The target was DNA primase from the Chryseobacterium group, possibly a single domain of the protein.

Target sequence: MEITAIKERLSLSEVLQHYSLQPKNKMLKCFMHEDKTASLQVNLEKNFYKCHACGKTGDVIQFIEDYEKLTKHEAIKKAEGMTNPESALKNTSLGDTGDFG

Starting minibinder sequence: MSEREAFDMMLDVGERIIKEYLRKNGSKVSKEEVAAAILAELQRRGVNYSYQDVLYYVRIELN

Predicted structure:
Amino acid sequence: MEITAIKERLSLSEVLQHYSLQPKNKMLKCFMHEDKTASLQVNLEKNFYKCHACGKTGDVIQFIEDYEKLTKHEAIKKAEGMTNPESALKNTSLGDTGDFG
Amino acid sequence: MSEREAFDMMLDVGERIIKEYLRKNGSKVSKEEVAAAILAELQRRGVNYSYQDVLYYVRIELN
């Protein structure tokens, strides 16, 4: 699946739900450093985020990459799994095939 | 203007300008020109924003 199609199908709200993150007033504690204040702003309409303490910003794929500390390729595959109705099948023993587009 | 408000405004201005450039030029747009246009509009509105952050946003959105 192309990156553009993934981003059309996967919202930042869905990614946050996957990680059990609930923003309060559109803010989260940043996970890229030990953050005791809510420095990470999320814009759920535009599906973009920015940490105002460390400056990190990006789309849903970048969020997955930063949160799980993955390569870009791994983050794209993870994001595909979140958008695909067949993501329940990905939780089987089939592994990371990339055919679930 | 707060940093939070500036970020939200950059996203709004950015989406509008990206859509306008794509409508006028199809898929062949200069990311640097788009970023410069976004930054110019933000500056017109009195919003300070990093060119590198705007260009990064444009690169992501036009990828």

All structures and binding effects described here were model predictions, and experiments might show otherwise.

The first design changed the binder's aspartate 8 to proline. Following this swap, the predicted complex showed severely impaired binding. Asp8, in helix 1, had been hydrogen bonded to Gln41 and Asn43 on a strand of the target, whereas the variant could not be placed on the target with confidence. Proline has no polar side chain and lacks the backbone amide hydrogen that a helix relies on, so it may have both removed the bonds and distorted the helix. The starting design remained the incumbent, the best so far and the basis for further swaps.

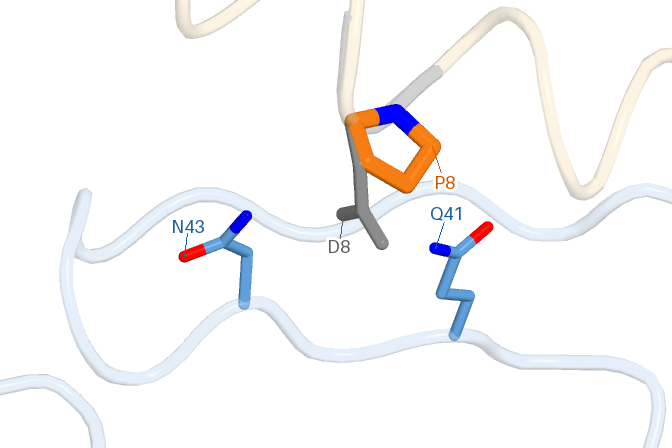
Aspartate 8 to proline near target Gln41 and Asn43, with the variant laid onto the earlier pose, the old side chain in gray, the new one in orange and target residues in blue. In every panel, a dashed line is a polar contact in that particular model; some don't hold up in repeat predictions, and the text doesn't count them.

The variant combining arginine 4 to alanine with glutamate 61 to methionine was compared with the incumbent, and its predicted binding was judged about equivalent. In helix 1, Arg4 had rested against target Met27 and Gln41 and hydrogen bonded to the backbone of Asn25. Ala4 kept only the bond from its own backbone to Gln41. In helix 3, Glu61 had grazed target Lys7 and Phe48, and Met61 grazed Phe48 alone. The long arginine side chain therefore seemed dispensable, unless the methionine offset its loss. Neither swap was kept.

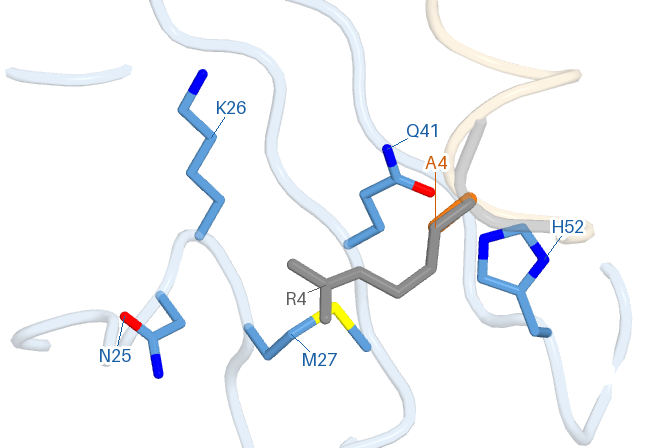
Arginine 4 to alanine, shown with target Asn25, Lys26, Met27, Gln41 and His52.

Changing aspartate 53 to glutamate together with glutamate 61 to glutamine was predicted to stabilize the complex with the target. Glu53, in helix 3, preserved the salt bridge that Asp53 had made with target Lys50 and also packed against that lysine, plausibly because of its extra methylene group. Gln61 brushed target Lys7 and Phe48 just as Glu61 had. The visible difference lay at position 53, but the swaps were not tested separately and neither could be credited alone. This design became the incumbent, carrying both forward.

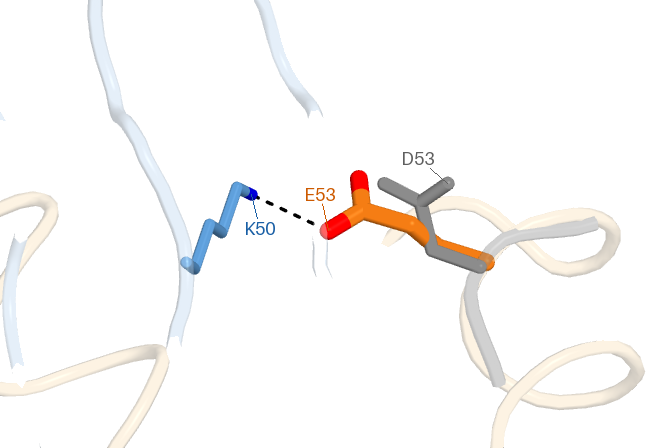
Aspartate 53 to glutamate, shown with target Lys50.

Under glutamate 3 to proline plus arginine 4 to proline, modelled affinity for the target held roughly steady. Glu3 had lain against target His52, while Pro3 only skimmed His52 and Gln41. Pro4 gave up the arginine's packing on target Met27 and Gln41, but met His52 and retained the backbone hydrogen bond to Gln41. Proline is generally easier to accommodate in the first turn of a helix than farther along, which may explain the contrast with position 8. The incumbent was retained.

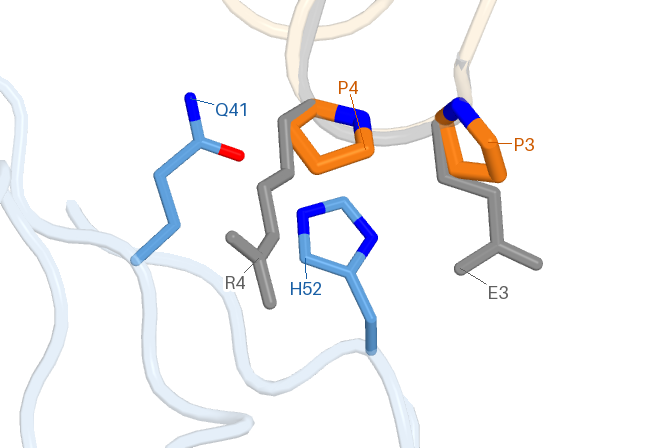
Arginine 4 to proline and glutamate 3 to proline near target Gln41 and His52, with the old binder laid onto the new pose.

Following aspartate 8 to serine, the modelled complex showed impaired binding. Ser8 made only marginal contact with target Gln41, and the aspartate's hydrogen bonds to Gln41 and Asn43 were gone. Serine is polar, but it was probably too short to bridge these amide side chains as the carboxylate had. The swap was dropped.

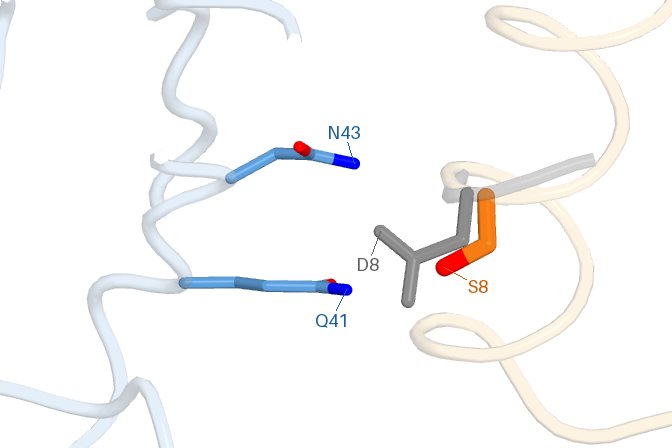
Aspartate 8 to serine, shown with target Gln41 and Asn43.

The aspartate 8 to tyrosine variant was assessed next, and its predicted binding was judged far worse than the incumbent's. No reliable bound arrangement emerged, so new contacts could not be read. A bulky ring may have fitted poorly where a compact carboxylate had engaged target Gln41 and Asn43. Proline, serine and tyrosine differ widely, and their shared setback suggested that the aspartate's hydrogen bonding mattered. Asp8 stayed.

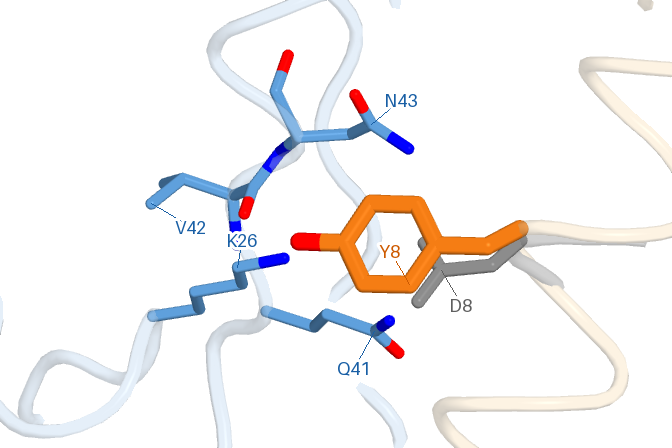
Aspartate 8 to tyrosine, laid onto the earlier pose and shown with target Lys26, Gln41, Val42 and Asn43.

The computed outcome of asparagine 63 to glutamine was a more stable complex with the target. At the binder's C-terminus, just beyond helix 3, Asn63 had made glancing contact with target Thr4. Gln63 extended this to Ile3, Lys7 and Asp59. The longer side chain may have let the same amide group reach more of the target, although these contacts were all faint and explained the gain only in part. This design became the incumbent, with Gln63 joining Glu53 and Gln61.

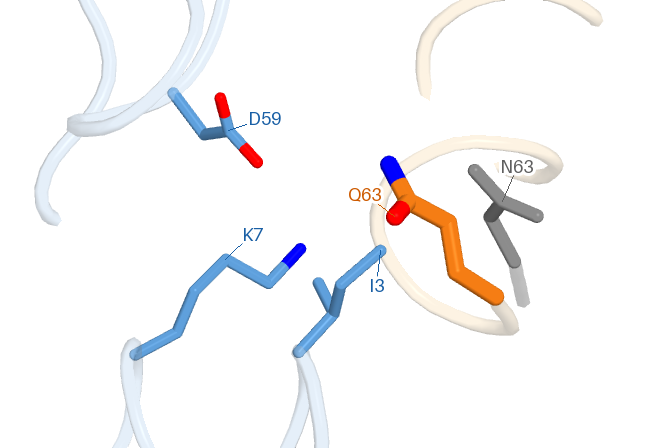
Asparagine 63 to glutamine, shown with target Ile3, Lys7 and Asp59.

Under glutamate 3 to serine plus leucine 11 to tyrosine, predicted affinity fell sharply. In the incumbent, Glu3 had both packed against and hydrogen bonded to target His52, and Leu11, in helix 1, had nestled against target Asn43, Lys46 and Phe48. The variant had no dependable position on the target. Since position 3 had already accepted proline, crowding by the larger tyrosine was the likelier cause, but the pairing left this unproven. Both swaps were discarded.

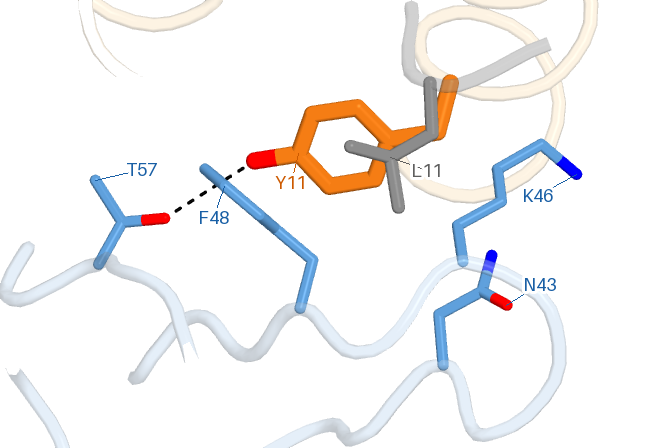
Leucine 11 to tyrosine, shown with target Asn43, Lys46, Phe48 and Thr57.

Following glutamine 63 to histidine, the complex was predicted to bind less well. His63 still brushed target Ile3 and Thr4 but lost the glutamine's light contact with Lys7 and Asp59. Elsewhere, the binder's Glu53 regained its packing against target Lys50, which was absent from the incumbent's model, without rescuing the design. As with asparagine, a side chain with less flexible reach than glutamine appeared to suit this position less well. Gln63 was kept.

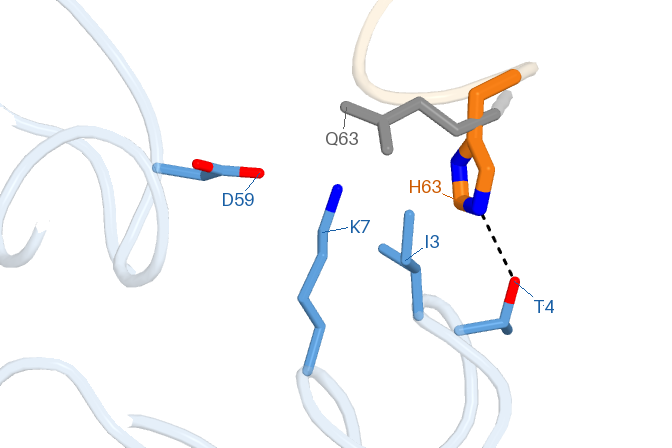
Glutamine 63 to histidine, shown with target Ile3, Thr4, Lys7 and Asp59.

The lysine 19 to arginine variant was judged equivalent to the incumbent in predicted binding. Neither residue at this helix 1 position made lasting contact with the target, and the positive charge was conserved. The binder's Glu53 again packed against target Lys50, with no evident benefit. The swap was not adopted.

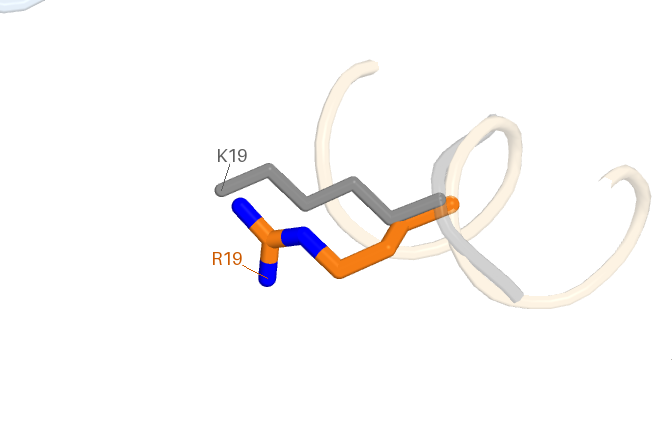
Lysine 19 to arginine, with no target residue close enough to be drawn.

Arginine 4 to proline, this time paired with isoleucine 18 to valine, left the computed stability of the complex essentially unchanged. Pro4 again traded packing on target Met27 and Gln41 for packing on His52, while holding the backbone bond to Gln41. Position 18, in helix 1, stayed clear of the target with either side chain, and the binder's Glu53 packed against target Lys50 once more. The incumbent stood.

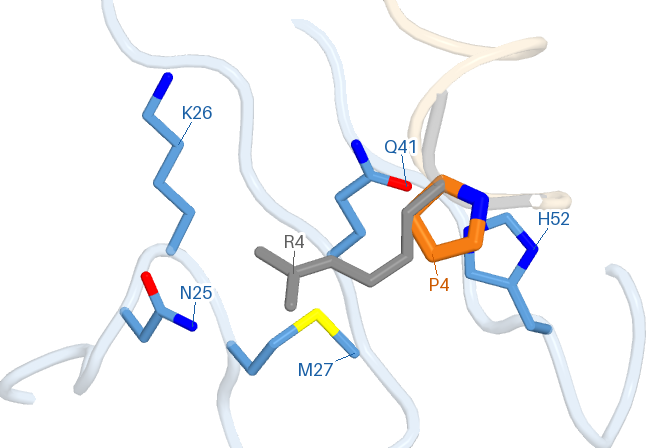
Arginine 4 to proline in the design that also carried Val18, shown with target Asn25, Lys26, Met27, Gln41 and His52.

Under arginine 4 to proline alone, expected affinity stayed about level. The contacts of Pro4 and Glu53 matched those of the preceding design, indicating that the valine had not been masking a sizeable effect. The bond to target Gln41 presumably used the backbone carbonyl of residue 4, which would explain its survival with arginine, alanine and proline alike. Arg4 was left in place.

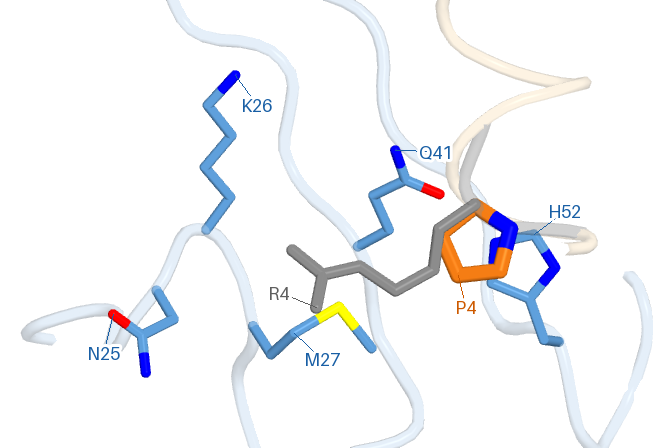
Arginine 4 to proline on its own, shown with target Asn25, Lys26, Met27, Gln41 and His52.

Following glutamate 3 to proline alone, the modelled complex showed essentially unchanged binding. The glutamate's hydrogen bond and packing with target His52 gave way to slight contact with His52 and Gln41. In helix 3, Glu53 gained packing on target Lys50, and Tyr56 on target Gly58. Either the bond to His52 contributed little or these additions made up for it. The swap was not carried forward.

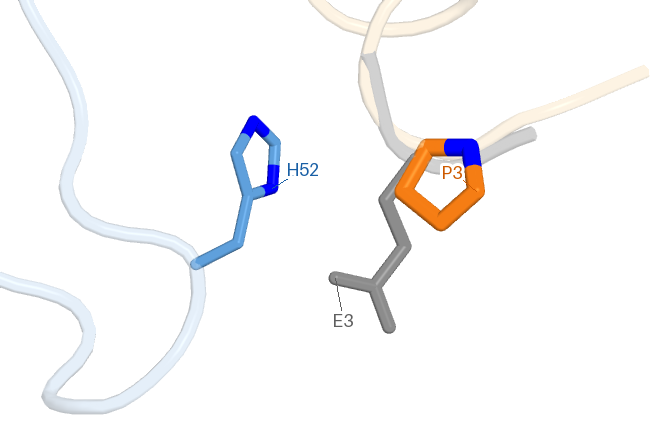
Glutamate 3 to proline, shown with target His52.

The glutamine 52 to aspartate variant was set against the incumbent, and its predicted binding was judged comparable. This helix 3 position of the binder had no persistent target contact before or after, so the added negative charge apparently found no partner. The neighboring Glu53 packed against target Lys50, but the recurrence of that contact in neutral designs suggested that it counted for little by itself. The incumbent was unchanged.

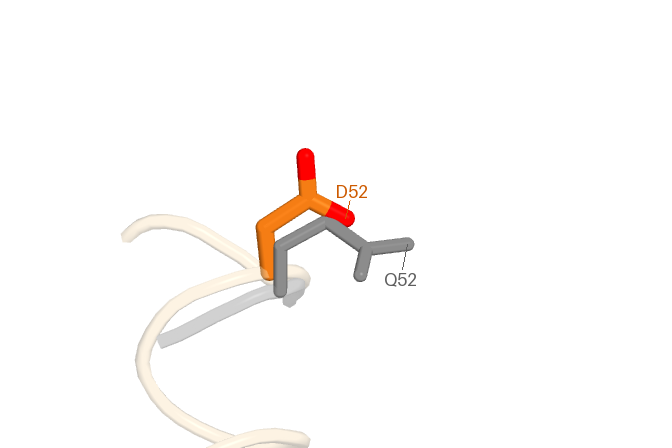
Glutamine 52 to aspartate, with no target residue close enough to be drawn.

Changing glutamate 33 to aspartate was predicted to leave the complex about as stable as before. Residue 33 sat in helix 2 and did not engage the target in either form, consistent with a neutral result for shortening an acidic side chain. The binder's Gln61 settled against target Phe48 without a discernible advantage. The swap was set aside.

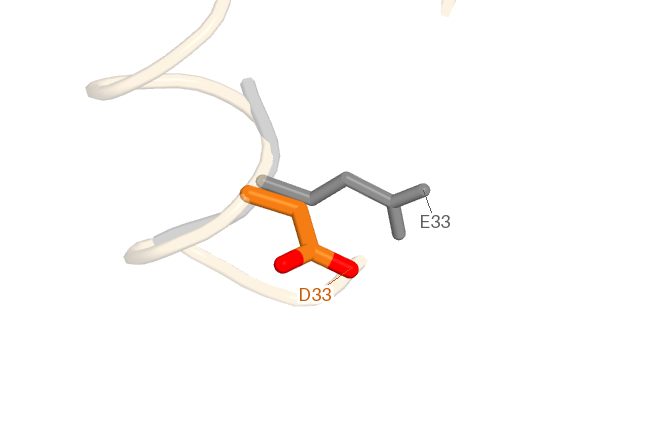
Glutamate 33 to aspartate, with no target residue close enough to be drawn.

Under isoleucine 60 to tryptophan, computed affinity for the target dropped steeply. Ile60, near the end of helix 3, had packed against target Phe48 and Asp59 while its backbone hydrogen bonded to Lys7. Trp60 kept the backbone bond and the Phe48 contact, but left Asp59 and lay against target Gln62 and Lys72. The large indole probably could not occupy the space that suited isoleucine, and reaching more distant residues did not compensate. Ile60 was retained.

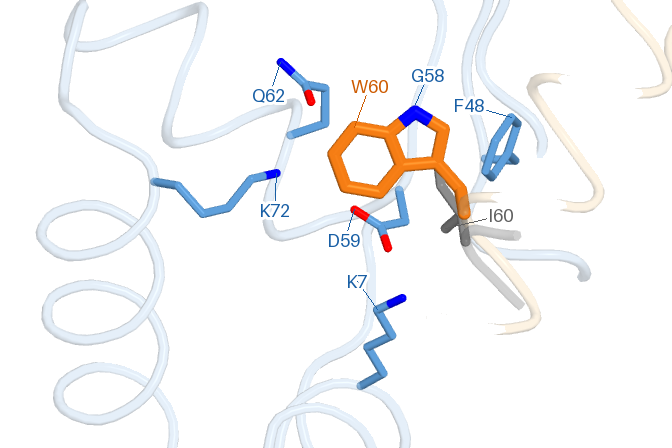
Isoleucine 60 to tryptophan, shown with target Lys7, Phe48, Gly58, Asp59, Gln62 and Lys72.

Following serine 2 to asparagine, predicted binding was about the same. This residue preceded helix 1 and formed no stable contact with the target in either design, so exchanging one small polar side chain for another probably left the interface undisturbed. The swap was not kept.

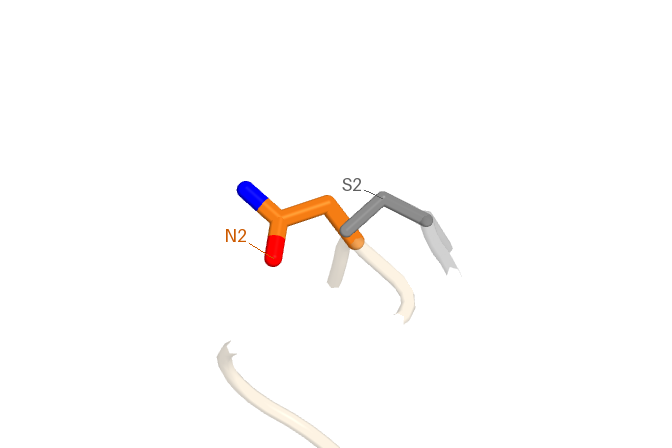
Serine 2 to asparagine, with no target residue close enough to be drawn.

The variant combining arginine 4 to glutamate with tyrosine 57 to histidine was judged worse than the incumbent in predicted binding. Glu4 preserved the arginine's contacts with target Met27 and Gln41 and added His52. In helix 3, His57 packed against target Phe48 as Tyr57 had, and Gln61 also came to rest on Phe48. The contacts thus offered no clear explanation. A smaller, more polar ring may have covered Phe48 less effectively, or the charge reversal at position 4 may have been unfavorable, but the effects were not separated. Neither swap was adopted.

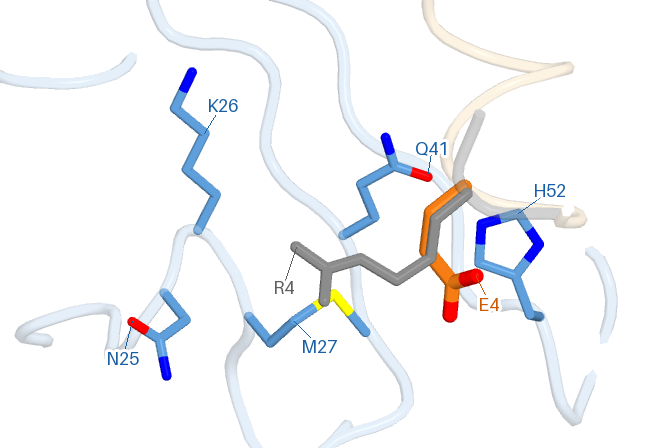
Arginine 4 to glutamate, shown with target Asn25, Lys26, Met27, Gln41 and His52.

The best design overall carried aspartate 53 to glutamate, glutamate 61 to glutamine and asparagine 63 to glutamine. It was predicted to bind better than the starting design, and its interface was modelled with confidence.

Final minibinder sequence: MSEREAFDMMLDVGERIIKEYLRKNGSKVSKEEVAAAILAELQRRGVNYSYQEVLYYVRIQLQ

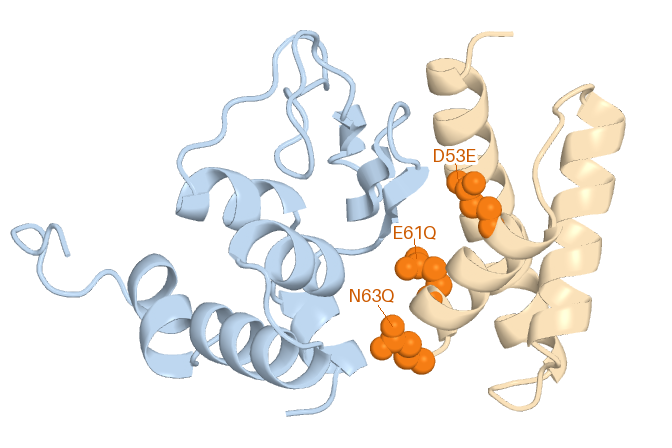
The whole final complex, with the target in pale blue, the binder in pale orange and the side chains that differ from the start as orange spheres.

Taken together, the predictions favored a binder whose helices 1 and 3 covered target Phe48 with aromatic side chains at positions 7 and 57 and medium-sized aliphatic ones at 11 and 60. Beside this patch, they favored aspartate at position 8, hydrogen bonded to target Gln41 and Asn43. The binder's Glu15 and Glu53 formed salt bridges with target Lys46 and Lys50, and its Tyr56 bonded to the backbone of target Thr57, although Phe7, Glu15 and Tyr56 were never varied. The predicted gains came from modest polar changes: glutamate at 53 together with glutamine at 61, and a flexible glutamine at 63. Positions 3 and 4 tolerated proline, and the swaps at 2, 18, 19, 33 and 52, which lacked steady target contact, made little difference. The predictions argued against replacing Asp8, putting tryptophan at 60 or ending the chain with histidine, and, less certainly because those swaps came in pairs, against tyrosine at 11 and histidine at 57.